# Reading a minibinder's interface, one variant at a time

The starting design was a 94-residue minibinder, modelled with its third strand lying along a strand of its target, a translational machinery protein from Alphaproteobacteria.

The target sequence, possibly one domain of that protein: MSGHFHAVVWIDHHEARVFHFSASEADTIVVHPKDPVRHIHHKANSIGSGHASEDQEFLQNVTNALADAGAILVTGPANEKNVLVNHIAQHAPALKAKIQGVETLGHPTDGEVLALARKFFWEDHQEPPRVS

The starting design: QLLANYAKMYKKRGGLIINIERRASNYLLFYYIAGQYVEATFASLRSMRRYIRLLRRMLEAALAKVKDPEIRKIIEEALRQLDEIEKEVEREMQ

Computed backbone of the complex, before any changes:
Amino acid sequence: MSGHFHAVVWIDHHEARVFHFSASEADTIVVHPKDPVRHIHHKANSIGSGHASEDQEFLQNVTNALADAGAILVTGPANEKNVLVNHIAQHAPALKAKIQGVETLGHPTDGEVLALARKFFWEDHQEPPRVS
Amino acid sequence: QLLANYAKMYKKRGGLIINIERRASNYLLFYYIAGQYVEATFASLRSMRRYIRLLRRMLEAALAKVKDPEIRKIIEEALRQLDEIEKEVEREMQ
């Protein structure tokens, strides 16, 4: 189904911000690995949790948020972006084929992520070929 | 594929738990899936409707694979809620 053809995700261990965008507009989907109301003080910060299980569910939800895209740029500050790419390769190989790049990006604003992504996808149209 | 991976995660958690809160306050949708919180902000009602339709397709695929009657009932209720949200979005697009 169509929406915006291009997407970019910025992902770390705490969240993923997925943008489906055109040159002028963007939709934003934020995926949290845990309930965002956890700032309530009763933290049974009981992790007895298998982080591996939570990581797979988080990564699958991010994959689902990207599922309608035709071209994807993956970004993030550290290793989680590589973990996402591996998850997509393993569980959604058709979507893996849509990943056009993986870039390191520190903690950007939403505007900075979008600007990077727009430059990434639109540079092919902005630079005339060197003459042949 | 993506839908099959969704059903697999469902089995690991003992059920698909979807809490859909209709907070369409100017194009906001959020929900819980398998203990994960998702919130989405859309630049247009058309984009929001497209995402609702994608989510419906994912839930329908899960329903086709799930045998447990209680879990099927939960998915069917989520699909009903998406239908109501989509109708509301379509009215706003008028």

Binder residues Tyr37, Glu39 and Thr41 formed backbone hydrogen bonds with target His32, Val30 and Thr28, respectively. At one end of this ladder, binder Gln36 lay against target Pro33, Phe58 and Asn61. At the other, binder Phe42, Ala43 and Ser47 gathered around target Asp27. The binder's second helix rested Tyr51 on target Ile29 and Met58 on target Asn64.

All structures here were computed, and every effect on binding comes from a calculated interface score rather than an experiment. Each variant was compared with the parent sequence, the best design up to that point. Residues belong to the binder unless marked as the target's.

## The paired strand and the first helix

The first variant put lysine in place of both Tyr32 and Ala40, and serine in place of Met58. It underperformed in silico. Ala40 had rested on target Ile29 and Met58 on target Asn64, while Tyr32 had grazed target Asp35. The variant could not be placed reliably. A charged lysine may suit a hydrophobic isoleucine poorly, but that substitution was not tested alone.

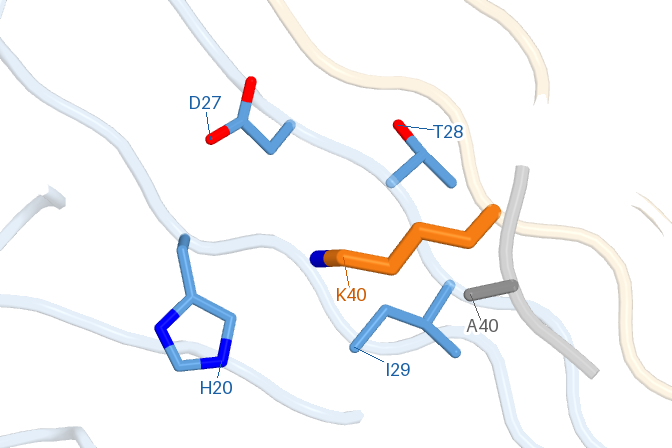
Lysine (orange) in place of Ala40 (gray), with target His20, Asp27, Thr28 and Ile29 in blue. In every panel, a dashed line is a polar contact in that particular model; the discussion ignores those that don't recur across predictions.

Leucine in place of Arg13, in the first helix, reduced predicted binding. The arginine had no stable target partner, so the contacts do not explain why the variant lacked a dependable binding position.

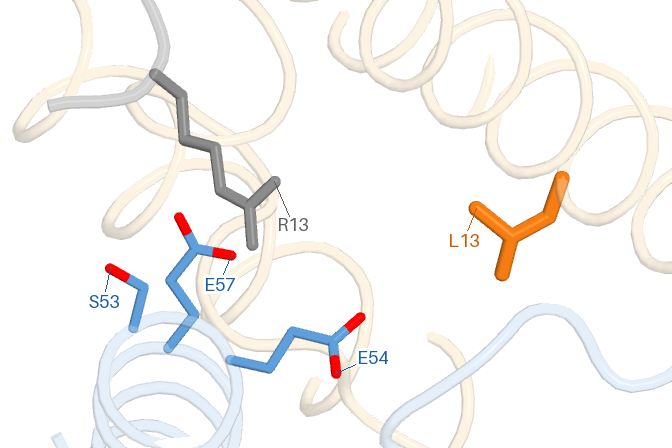
Leucine in place of Arg13, overlaid on the parent's pose, with target Ser53, Glu54 and Glu57.

## Loops and strands around the pairing

Asparagine in place of Ala34 was predicted to be strongly beneficial. In the loop before the third strand, alanine had brushed target Glu57, whereas asparagine brushed target Lys34. The binder shifted, and Gln36 gained a hydrogen bond to target Asn61 while losing its packing against target Pro33. Since Asn34 itself made so little contact, the benefit may have come from that repositioning. This variant became the parent sequence.

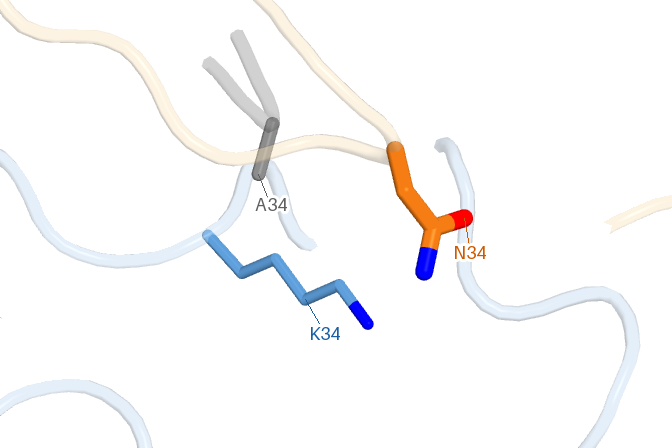
Asparagine in place of Ala34 near target Lys34, with the old binder overlaid on the new pose.

With valine in place of Arg23, in the first strand, the design was far inferior by the score. Neither residue kept contact with the target, and Gln36 even gained packing against target Glu57 and Phe58, leaving the loss unexplained.

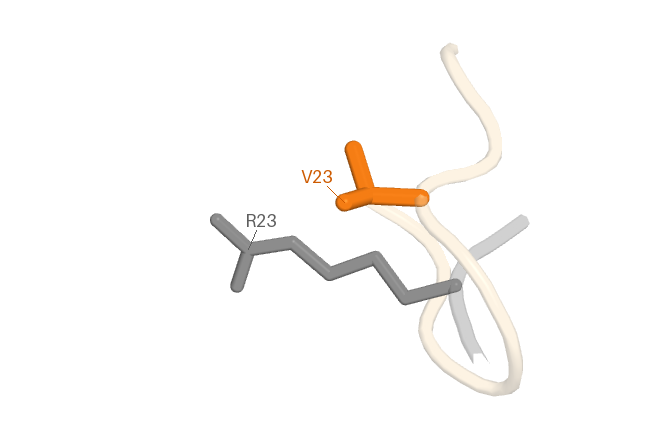
Valine in place of Arg23, with no target residue close enough to draw.

Next came tyrosine in place of Asn34, proline in place of Phe42 and leucine in place of Arg46. Predicted binding was greatly reduced. Asn34 had skimmed target Lys34, Phe42 had leaned on target Asp27, and Arg46 had no regular partner. No reliable complex emerged. Proline may have distorted the end of the paired strand, though its effect cannot be separated from the others.

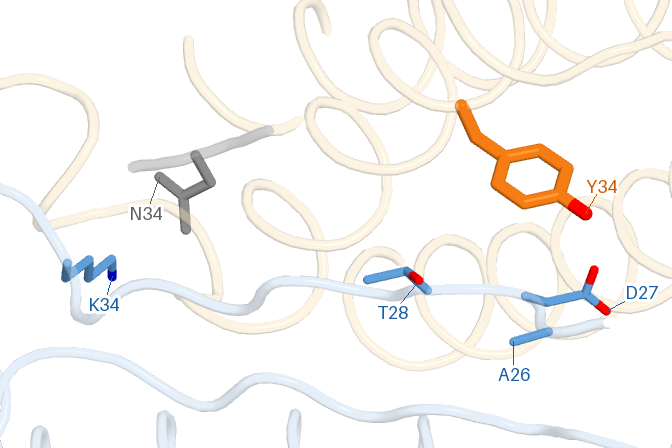
Tyrosine in place of Asn34, overlaid on the parent's pose, with target Ala26, Asp27, Thr28 and Lys34.

Serine in place of Ala43 was predicted to be highly deleterious. This loop residue kept its backbone hydrogen bond to target Asp27 and added one through its hydroxyl, while Leu54 gained contact with target Ala67. These contacts do not account for the result, but they show that an extra hydrogen bond guarantees nothing.

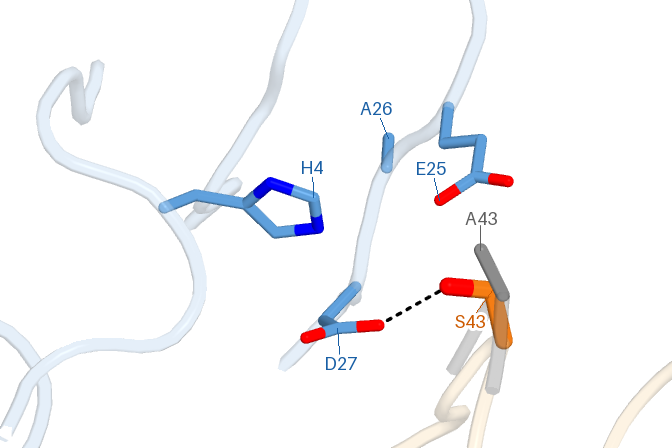
Serine in place of Ala43, with target His4, Glu25, Ala26 and Asp27.

A variant with alanine in place of Asn34, proline in place of Thr41 and threonine in place of Leu55 underperformed badly in silico. Its position on the target was uncertain. Thr41 had paired with the backbone of target Thr28, and proline lacks the amide hydrogen that strand pairing uses. That is a plausible cause, but the variant also undid the favorable substitution at position 34 and altered Leu55, which had no lasting target contact.

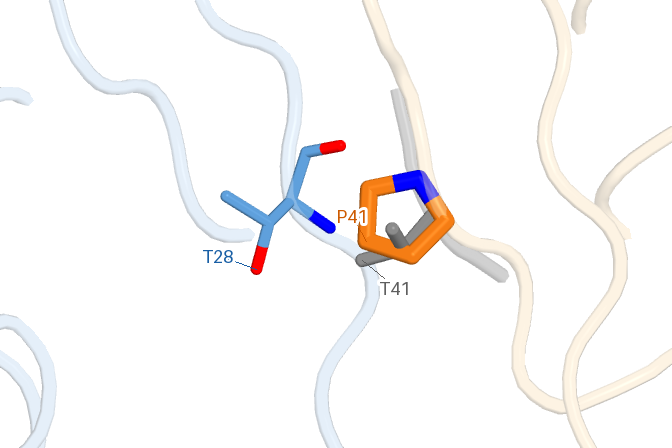
Proline in place of Thr41, overlaid on the parent's pose, with target Thr28.

Valine in place of Leu29, phenylalanine in place of Tyr32 and arginine in place of Thr41 together improved predicted binding. In the second strand, Tyr32 had been hydrogen-bonded to target Asp35; phenylalanine, lacking the hydroxyl, settled against target Asn61 instead. Arg41 preserved the backbone pairing with target Thr28, and position 29 remained without a steady partner.

The binder shifted again. Asn34 gained a hydrogen bond to target Glu57, Gln36 came to lie against target Pro33 and Glu57, and Ala40 eased away from target Ile29. No single substitution can take the credit, and all three were carried into the new parent sequence.

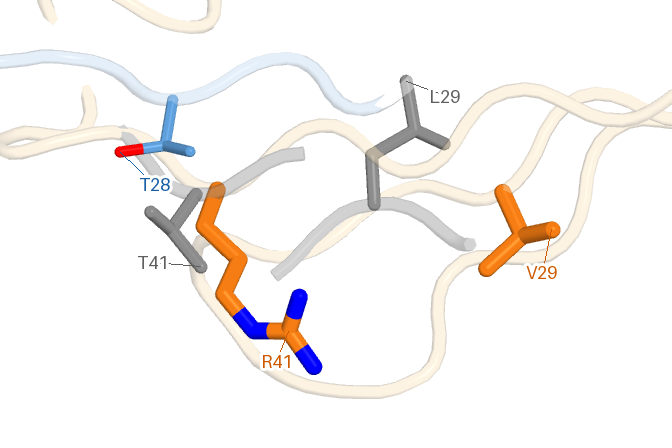
Arginine in place of Thr41 and valine in place of Leu29, with target Thr28.

## The contact edge and the scaffold behind it

Combining alanine in place of Leu16, valine in place of Arg23 and serine in place of Ala43 was predicted to be about neutral. Positions 16 and 23 held no steady target contact. Ser43 again added a hydrogen bond to target Asp27, but lost alanine's packing against target Glu25. Two of these substitutions had each been very damaging by the score in the previous parent, so their effects apparently depended on the surrounding sequence.

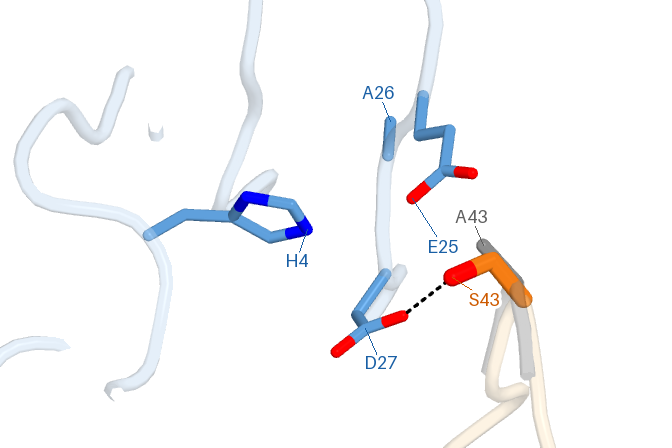
Serine in place of Ala43, beside target His4, Glu25, Ala26 and Asp27.

When serine in place of Ala43 came with lysine in place of Tyr27 and arginine in place of Lys65, predicted binding was sharply reduced. Ser43 made the same trade as before, and positions 27 and 65 had no stable target partners. Elsewhere, Met58 lost its contact with target Asn64.

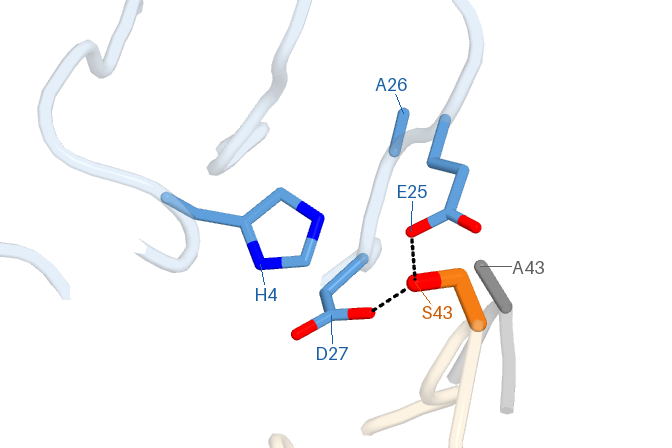
Target His4, Glu25, Ala26 and Asp27 around serine in place of the binder's Ala43.

On its own, alanine in place of Leu16 left predicted binding essentially unchanged. That fits a loop position where neither side chain engaged the target. The parent sequence kept its leucine.

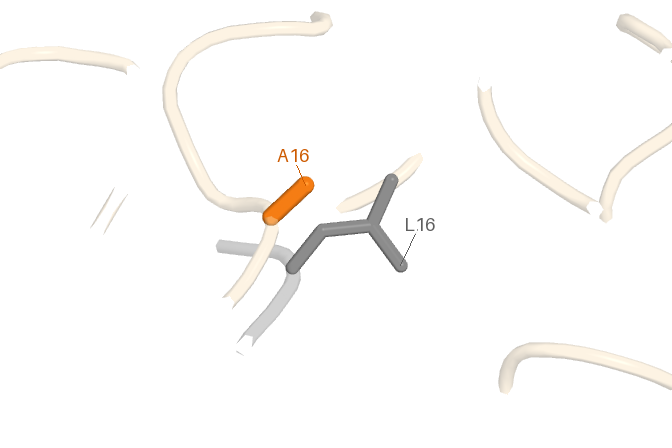
Alanine in place of Leu16, with no target residue near enough to show.

Tryptophan in place of Tyr6, aspartate in place of Glu39 and serine in place of Ala43 gave a design that was inferior by the score. The larger ring pressed on target Asn64, which tyrosine had only grazed. Asp39 kept the hydrogen bonds to target Val30 and His32, but its shorter side chain lay against the valine rather than the histidine. Ser43 added its bond to target Asp27. These contacts point to no clear culprit.

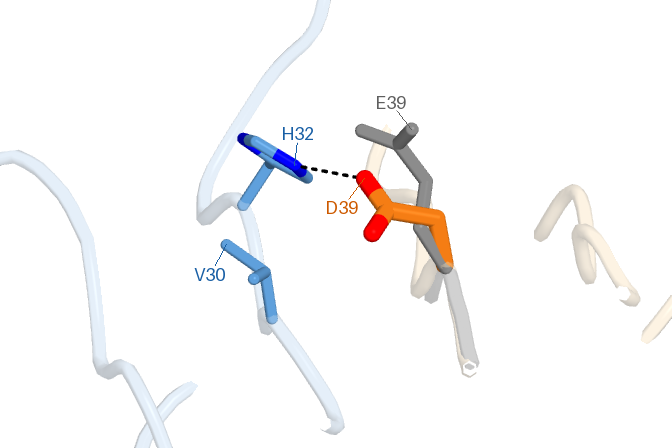
Aspartate in place of Glu39, with target Val30 and His32.

Lysine in place of Tyr27, this time alone, was predicted to be severely damaging. Neither residue held a target contact, so the tyrosine may instead have supported the binder's own fold from the second strand. This substitution could have been enough to explain the loss in the earlier variant containing it.

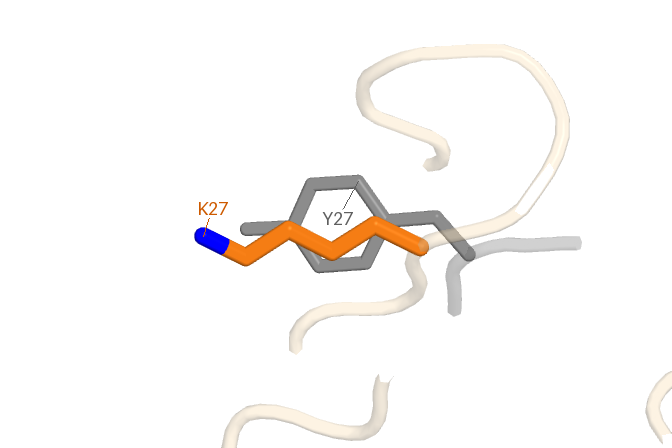
Lysine in place of Tyr27, with no target residue within drawing range.

## The strand ends and the second helix

The variant carrying alanine in place of Gln36 and histidine in place of both Arg41 and Phe42 greatly underperformed in silico. Gln36 had touched target Pro33 and Glu57 and hydrogen-bonded to target Asn61, while Arg41 and Phe42 had met target Thr28 and Asp27. No trustworthy arrangement was found afterward. Alanine cannot supply glutamine's reach or side-chain amide, although the histidines may also have contributed.

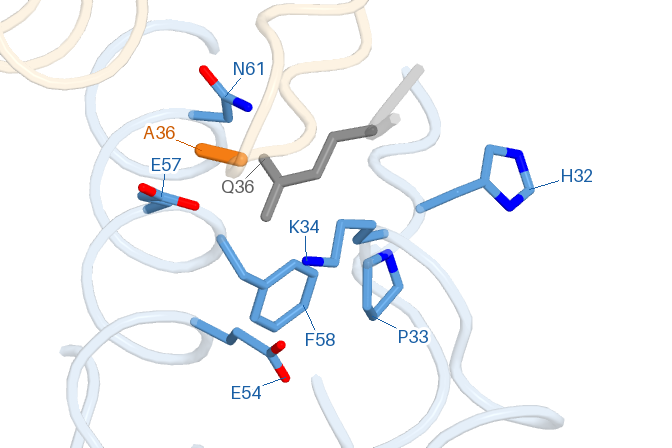
Alanine in place of Gln36, overlaid on the parent's pose, with target residues including Pro33, Glu57 and Asn61.

Isoleucine in place of Arg13, valine in place of Ala40 and glutamine in place of Arg50 were jointly predicted to be deleterious. Ile13 scarcely reached target Glu57, where arginine had rested. Arg50 had stretched across target Met1, Ser2 and Gly3, whereas glutamine touched only the methionine and hydrogen-bonded to its backbone. Val40 gained packing against target Ile29, but Tyr51 lost that contact and Met58 left target Asn64, suggesting that the second helix sat less snugly.

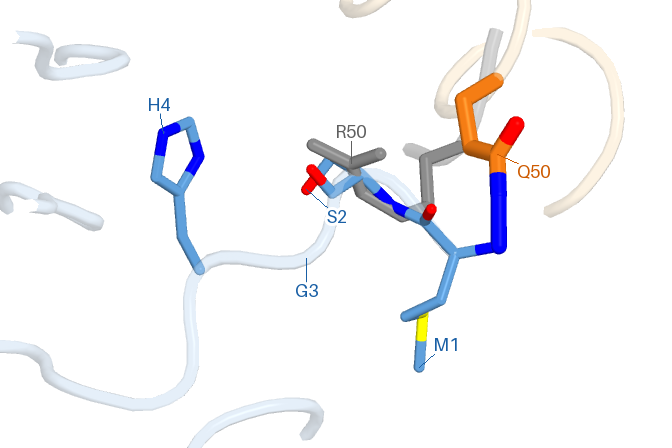
Glutamine in place of Arg50, with target Met1, Ser2, Gly3 and His4.

With glutamine in place of Met58, predicted binding was much reduced. Methionine had lain against target Asn64, while glutamine only brushed target Ala67. The two are similar in length, so this site probably favors methionine's nonpolar surface over a polar amide.

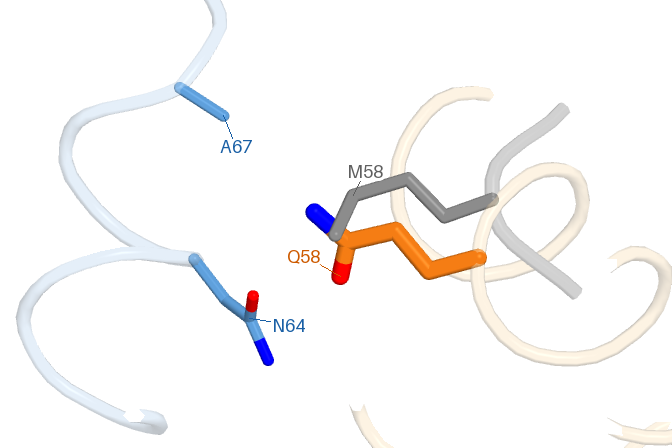
Glutamine in place of Met58, with target Asn64 and Ala67.

## The interface as a whole

The best design carried valine in place of Leu29, phenylalanine in place of Tyr32, asparagine in place of Ala34 and arginine in place of Thr41. It far outperformed the starting design in silico, and its interface was predicted with confidence.

Its sequence: QLLANYAKMYKKRGGLIINIERRASNYLVFYFINGQYVEARFASLRSMRRYIRLLRRMLEAALAKVKDPEIRKIIEEALRQLDEIEKEVEREMQ

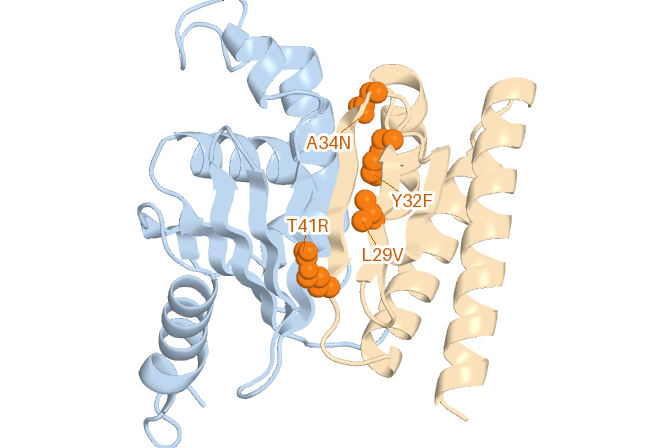
The whole final complex, with the target in pale blue, the binder in pale orange and side chains that differ from the start as orange spheres.

For this target, the predictions favor a binder strand whose backbone pairs with target His32, Val30 and Thr28 through positions 37, 39 and 41. Threonine and arginine both maintained the pairing at 41. At one end, they favor amide side chains, with Asn34 and Gln36 hydrogen-bonding to target Glu57 and Asn61, beside the aromatic Phe32. At the other, Phe42, a small Ala43 and the hydroxyl of Ser47 surrounded target Asp27.

The helices widened that footprint. The clearest predicted preference there is for nonpolar Met58 against target Asn64. The best design also kept an aromatic Tyr51 on target Ile29, and long arginines at 13 and 50 reaching target Glu57 and the target's N-terminus.

The predictions argue against polar residues at 58, leucine at 13 and, less directly, proline in or beside the paired strand. Serine at 43 never appeared in an improved variant despite its extra hydrogen bond. They also favor keeping Tyr27 and, depending on context, Arg23, both of which mattered without any steady contact with the target.